# Shaping a minibinder against a VRR-NUC domain-containing protein

The target is a bacterial VRR-NUC domain-containing protein: MTEGQEQQAIMQWANMFQGKYPELALLHHIPNGGKRDKVTASILKREGVKPGVPDLCLPIPRGGYHGLYLELKAGNNVPTDNQLWWLERLSEQGYWAGWCVGADEAIKTIKKYLEGEK

The starting design is a 75-residue minibinder: RKYVVRIKIKKLSPDGIIEIRVYYRPIDDDDDDDDEKMMQMYTSSREIADKYIKKLKKYYPDSAIIEEEVIDLDQ

In silico complex, binder last:
């Protein structure tokens, strides 16, 4: 599956399971990548789009964290330097910051976070 | 900037899931561990885990002190 397909699977899960986890209503995608024409990319950069920001944010305090930022990968990919820099900076600010490969691991990670596991 | 980086690798039996925690803090004269921060990930893939460890060793330059600890919990 592509990273985009994995992202869609996570959001479909989040939409389906809000009865069990109402907090999932706040889970959202931060769209920092993708193909864009030069004009659109320039406008978004001036509007504050930054490379390397994690793909998912859940702004729900749990387990002593202010919220969760989760970078999503597909296949055998690992985070880039920019993505690692962001995970470090977010962790310094008291957020749960991490990454995983595929929707299944992302869903498990989000469940563990909501259950207050450290 | 210089960092102390500790990598803890846990094998979470019986599922075979690998947890990698990266603890890091800036180096200063006091060497105080209280400000240590942590990133984490989970994978069932040894290949991904190994690739991530290699990436971390390149990402943190020679000025970083890197320590590794492997904990096998399937005992």
């Amino acid at each position: 599956m592509t990273e985009g397909q994995e992202q869609q699977a996570i959001m479909q899960w989040a939409n389906m399971f809000q009865g069990k986890y109402p907090e999932l209503a706040l889970l959202h995608h931060i769209p920092n990548g993708g193909k864009r024409d030069k004009v659109t990319a320039s406008i978004l950069k001036r509007e504050g789009v930054k490379p390397g920001v994690p793909d998912l944010c859940l702004p729900i305090p749990r387990g002593g964290y202010h919220g969760l930022y989760l970078e999503l990968k597909a296949g055998n990919n690992v985070p880039t330097d920019n993505q690692l820099w962001w995970l470090e900076r977010l962790s310094e600010q008291g957020y749960w910051a991490g990454w995983c490969v595929g929707a299944d691991e992302a869903i498990k990670t989000i469940k563990k976070y909501l259950e207050g596991e450290k | 900037r210089k960092y102390v980086v500790r990598i803890k690798i846990k094998k979470l039996s019986p599922d075979g899931i690998i947890e990698i925690r990266v603890y890091y803090r800036p180096i200063d004269d006091d060497d105080d561990d209280d400000d240590e921060k942590m990133m984490q990930m989970y994978t069932s893939s040894r290949e991904i885990a190994d690739k991530y460890i290699k990436k971390l060793k390149k990402y943190y330059p020679d000025s970083a002190i890197i320590e590794e600890e492997v904990i096998d919990l399937d005992q």

The binder's third strand pairs with the target strand running from W96 to W99. Beside it, a binder helix covers the target's N76–T80 loop and the helix carrying D81, L84 and E88. All structures and binding effects here are computed, and only experiments could confirm them.

Each design makes one or two swaps in the running best, initially the starting design, and is compared with it.

## The binder helix and its flanks

What does R21D+K55V do? Binder R21 hydrogen-bonds to the backbone of target K118, while binder K55 lies along target V78, T80 and L84 and forms a salt bridge with D81. Predicted binding is weaker, so the pair is dropped. D21 finds no lasting partner, and V55 reaches only V78. Shortening either side chain could be responsible.

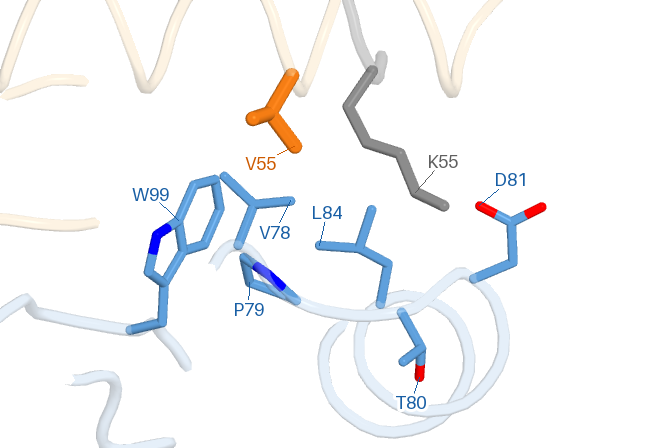
K55V near target V78, T80, D81 and L84, with the old side chain in gray, the new one in orange and target residues in blue. In every panel, a dashed line is a polar contact in that particular model; a bond that most other predictions lack is treated as absent in the text.

How does I48R fare? Binder I48 rests against target W99 and V101. Predicted affinity decreases sharply, and the starting design stays. The variant has no reliable placement on the target, but burying a charge against these hydrophobic residues is a plausible cost.

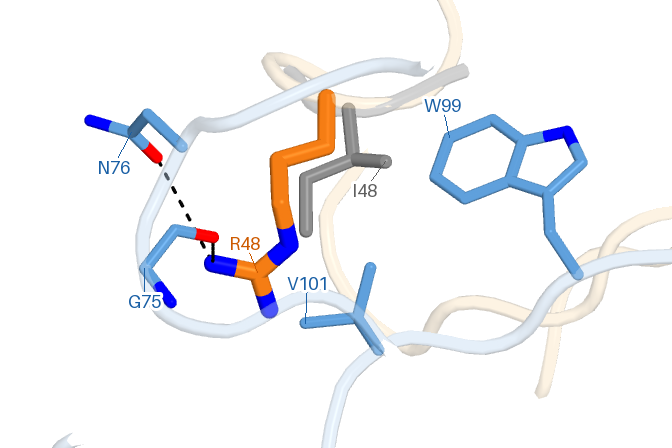
I48R beside target N76, W99 and V101.

What happens with Y42F+Y60N? Both binder tyrosines pack against and hydrogen-bond to a charged target residue, Y42 with K112 and Y60 with E88. This design is expected to be a much weaker binder and is discarded. Its binding arrangement is uncertain. Both hydroxyls and one ring are gone, and their effects cannot be separated.

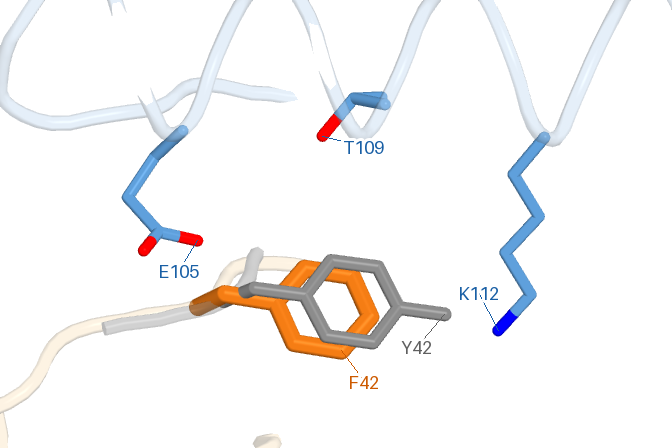
Y42F near target E105, T109 and K112.

What about Y59R+Y60F? Binder Y59 lies on target D81, L84 and E88, hydrogen-bonding to E88 and the backbone of W85. Its neighbour Y60 also bonds to E88. Predicted binding is weaker, and neither swap is kept. No dependable complex emerges, though removing both hydroxyls that face E88 may contribute.

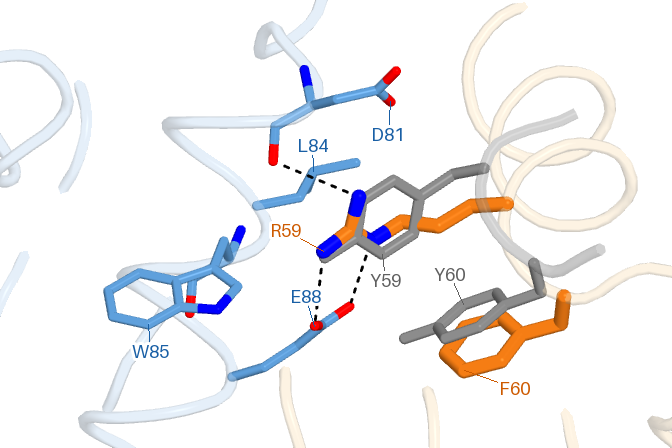
Y59R+Y60F beside target D81, L84, W85 and E88.

What follows from K55N alone? The binder lysine stretches across target V78, T80 and L84 and pairs with D81. The result is a large decrease in predicted affinity, leaving the running best unchanged. The variant's position is unresolved. Short, neutral asparagine probably replaces neither lysine's hydrocarbon stem nor its charged tip.

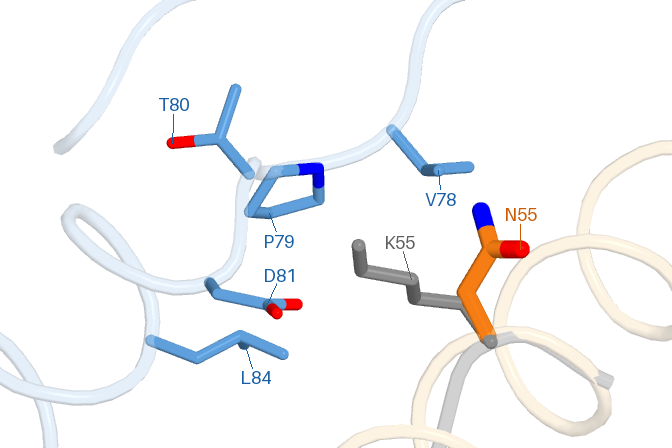
K55N, laid onto the earlier design's pose, near target V78, T80, D81 and L84.

How does E47D+K51A compare? Binder E47 hydrogen-bonds to target N76, and binder K51 bonds to that residue's backbone while leaning on V78. Predicted binding is about the same, and the pair is not adopted. D47 has no consistent contact and A51 only grazes V78. These polar links may add little because water can satisfy the same groups.

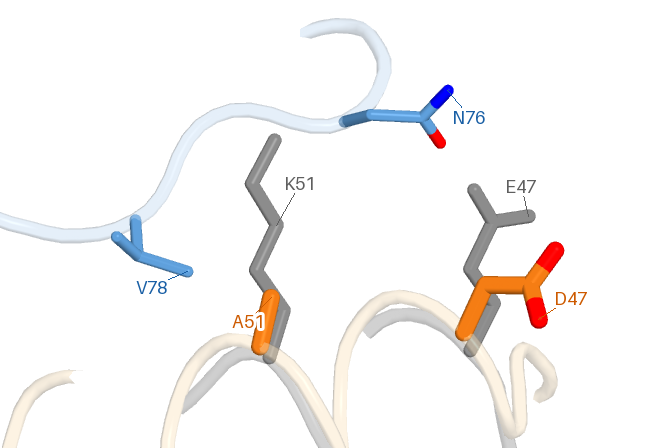
E47D+K51A next to target N76 and V78.

## Along the target's D81–R89 helix

What is the effect of Y59A? The binder tyrosine spans target D81, L84 and E88, with hydrogen bonds to E88 and the W85 backbone. Predicted binding is far weaker, so tyrosine stays. The model cannot place this variant with confidence. A methyl group presumably leaves most of the patch uncovered, and it offers no hydrogen bond.

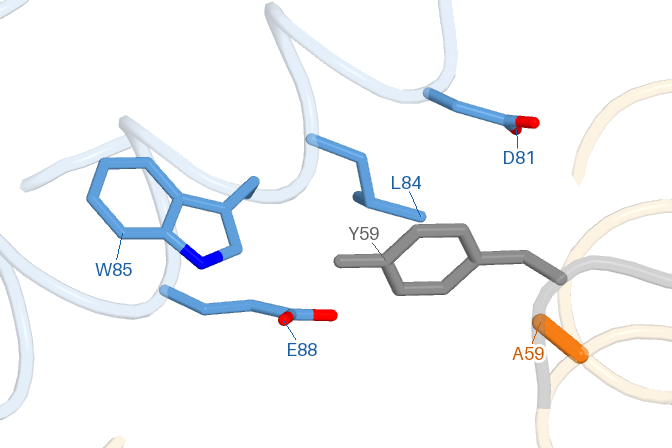
Y59A facing target D81, L84, W85 and E88.

What does Y3R+E47R bring? Binder Y3 hydrogen-bonds to target R89, and binder E47 to target N76. Predicted affinity hardly moves, and the running best stands. R3 forms a salt bridge with target E88 but sits near the positive R89, so attraction and repulsion may cancel. R47 still bonds to N76 despite the reversed charge.

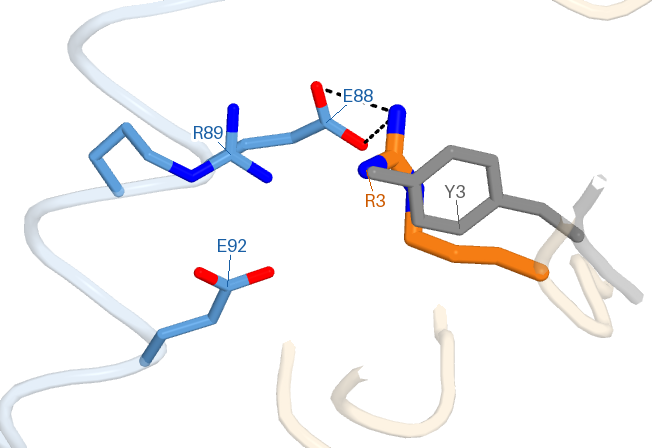
Y3R near target E88, R89 and E92.

How does Y59K turn out? It replaces the binder ring that covers target D81, L84 and E88 and bonds to E88 and the W85 backbone. The design is expected to be a weaker binder and is set aside. K59 makes a salt bridge with E88 but loses the other contacts, while binder Y42 shifts from target K112 toward W96, W99 and C100. A charge pair apparently cannot replace broad coverage.

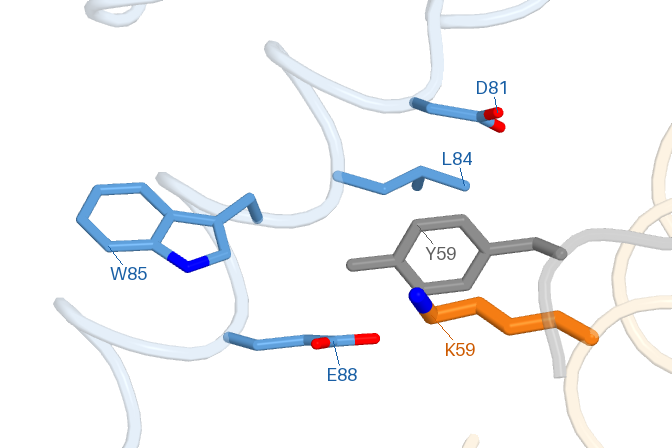
Y59K beside target D81, L84, W85 and E88.

And Y59R by itself? The same tyrosine is replaced, with its packing on target D81, L84 and E88 and its hydrogen bonds. Predicted binding is essentially unchanged, and Y59 remains. R59 forms salt bridges with D81 and E88, bonds to the D81 backbone and packs on L84. Its broad, flat tip seems to cover the patch as lysine cannot. This also implicates Y60F in the weaker prediction for Y59R+Y60F.

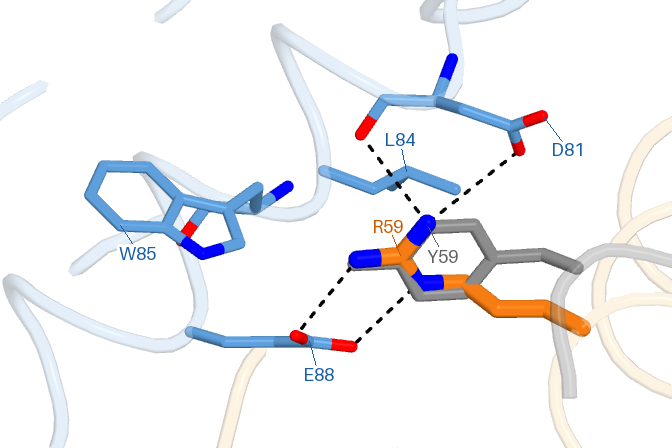
Y59R beside target D81, L84, W85 and E88.

## Around target W99

What happens with M41G? Binder M41, in the pairing strand, packs against target W99. Predicted affinity increases greatly, and this design becomes the running best. G41 scarcely meets W99, but contacts appear elsewhere: binder D15 forms a salt bridge with target K108, binder I17 meets target E105, and binder M39 reaches target L84. The Y42 contacts with target K112 and the E47 bond to target N76 disappear. Methionine may have been crowding W99, so that removing it lets the binder settle differently.

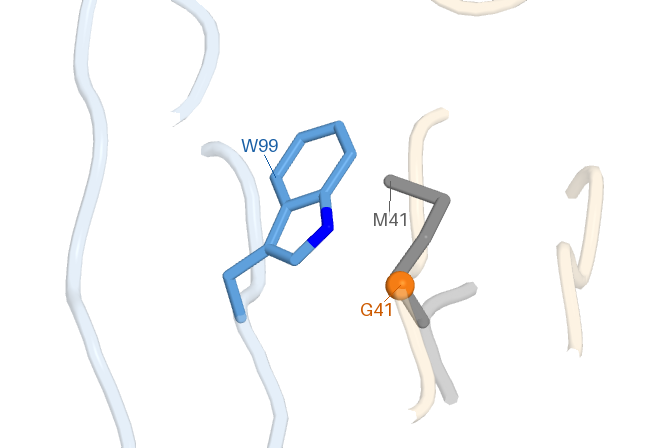
M41G next to target W99.

With G41 in place, what does I17V+I48Y do? Binder I17 touches target E105, and binder I48 now packs on target N76, W99 and V101. Predicted binding is stronger, so both swaps join the running best. V17 still touches E105. Y48 keeps isoleucine's partners, adds K73, N77 and V78, and hydrogen-bonds to the N77 backbone. Binder I20 and T43 also meet target W99. An uncharged ring filling the space between loop and strand is the likelier cause, although neither swap is tested alone.

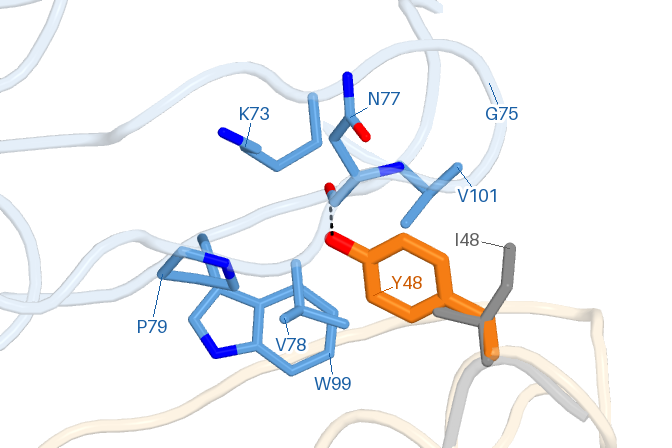
I48Y among target K73, N77, V78, W99 and V101.

## The paired strands and the adjoining helix face

What does Q40V change? Binder Q40 packs on target W96, and its backbone hydrogen-bonds to the backbones of A97 and W99. The design is expected to bind about as well and is not carried forward. V40 retains all these contacts, probably because strand pairing does not need glutamine's side chain.

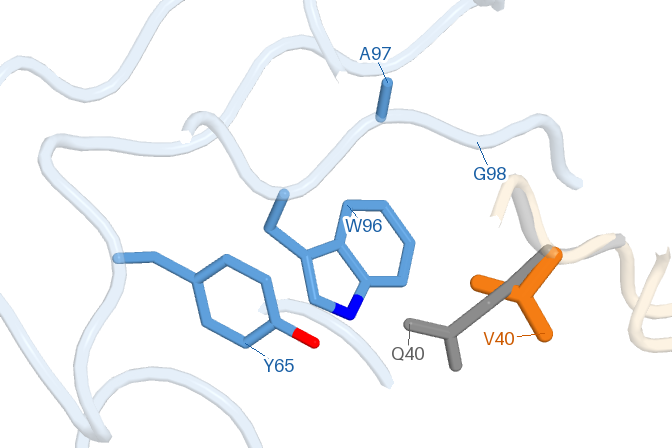
Q40V near target Y65, W96, A97 and G98.

What comes of L56F? Binder L56 sits in the helix against target L84. Predicted affinity decreases steeply, so leucine stays. F56 still touches L84, but binder M39 loses that residue, binder T43 loses target W99, and binder K51 loses its bond to the target N76 backbone. The bulkier ring may disturb how the binder's helix and sheet sit together.

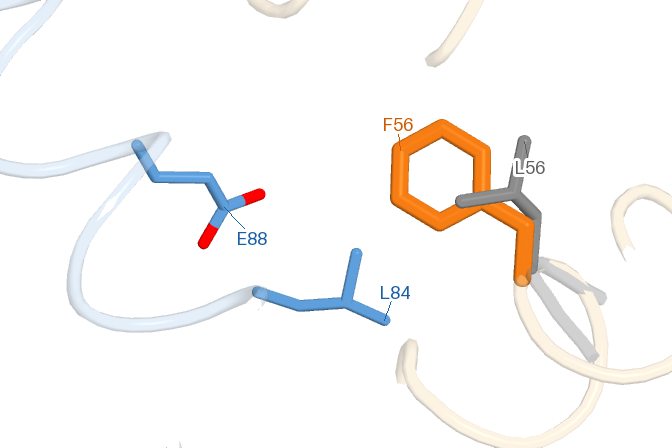
L56F near target L84 and E88.

How does Q40M compare? Again the binder glutamine lies on target W96 and pairs through its backbone with A97 and W99. There is no appreciable change in predicted binding, and Q40 is retained. M40 makes the same contacts, further suggesting that the backbone does most of the work here.

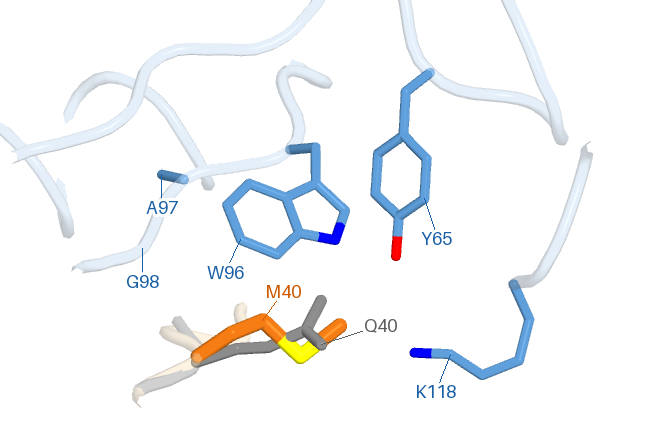
Q40M near target Y65, W96, A97 and K118.

What is the result of R21W+L56I? Binder R21 bonds to the backbone of target K118, and binder L56 packs on target L84. This design is expected to be a far weaker binder and is dropped. W21 makes no stable contact, I56 still meets L84, and the salt bridge from binder D15 to target K108 is lost. The missing arginine or isoleucine's different branching could matter, but the contacts do not clearly explain so large an effect.

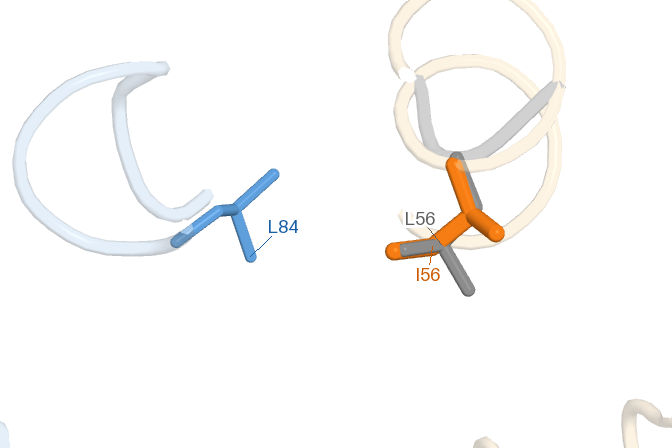
L56I against target L84.

Where does Q40W+Y48M lead? Binder Q40 rests on target W96 within the strand pairing, while binder Y48 reaches from the target's K73–V78 stretch to W99 and V101. Predicted binding is much weaker, and the running best holds. W40 keeps glutamine's contacts, but M48 touches only N76 and N77, and binder I20 loses target W99. Losing the tyrosine ring is the likelier cause, though tryptophan's bulk may share the blame.

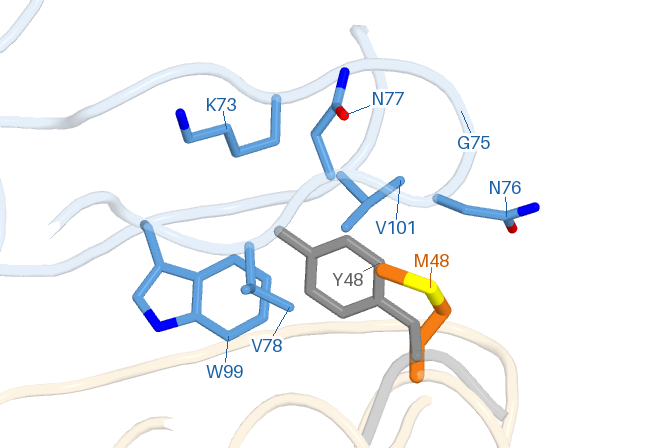
Y48M among target K73, N76, N77, W99 and V101.

What does G41A+K55Y do? Binder G41 only brushes target W99, and binder K55 lies over target V78, T80 and L84 with a salt bridge to D81. Predicted affinity decreases markedly, so neither swap is kept. No trustworthy binding arrangement is found. Tyrosine cannot make the salt bridge, and alanine may bring back crowding at W99, so either could be responsible.

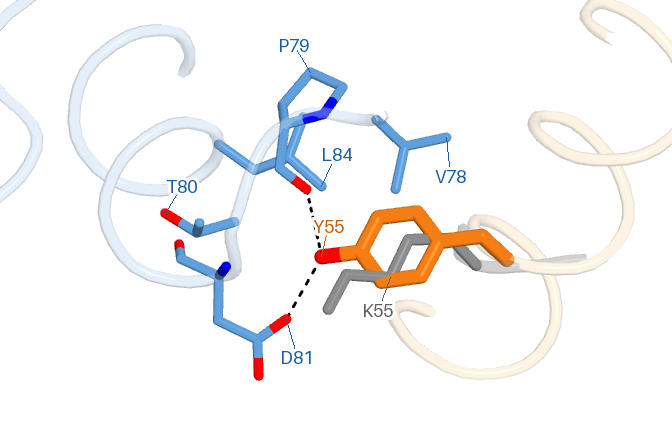
K55Y near target V78, T80, D81 and L84.

## The complete interface

The best design overall carries I17V+M41G+I48Y. Its predicted binding is far stronger than the starting design's, and its interface is modelled with confidence.

Its sequence is: RKYVVRIKIKKLSPDGVIEIRVYYRPIDDDDDDDDEKMMQGYTSSREYADKYIKKLKKYYPDSAIIEEEVIDLDQ

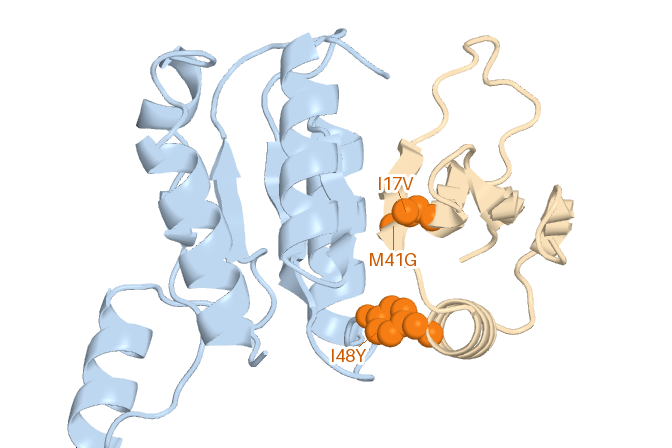
The final complex, with the target in pale blue, the binder in pale orange and the side chains that differ from the start as orange spheres.

## What this target wants from a binder

Around target W99, the predictions favor backbone pairing from binder positions 40 and 42, with glycine at 41 apparently leaving room for the tryptophan. Position 40 accepts glutamine, valine or methionine. At 48 they favor an uncharged side chain that reaches W99 and V101, with tyrosine also engaging the nearby loop.

Along the target helix, they favor lysine at 55 to cover V78 and L84 and pair with D81, and leucine at 56 against L84. Position 59 calls for a large, flat side chain able to hydrogen-bond, either tyrosine or arginine, and tyrosine at 60 supplies a hydroxyl to E88. Binder positions 3, 47 and 51 appear more forgiving. R21 is worth keeping, though it is never swapped alone.

The predictions argue against methionine at 41, arginine at 48, asparagine at 55, phenylalanine at 56, and alanine or lysine at 59. Overall, they favor a close fit around target W99 and L84 over extra charge pairs at the rim.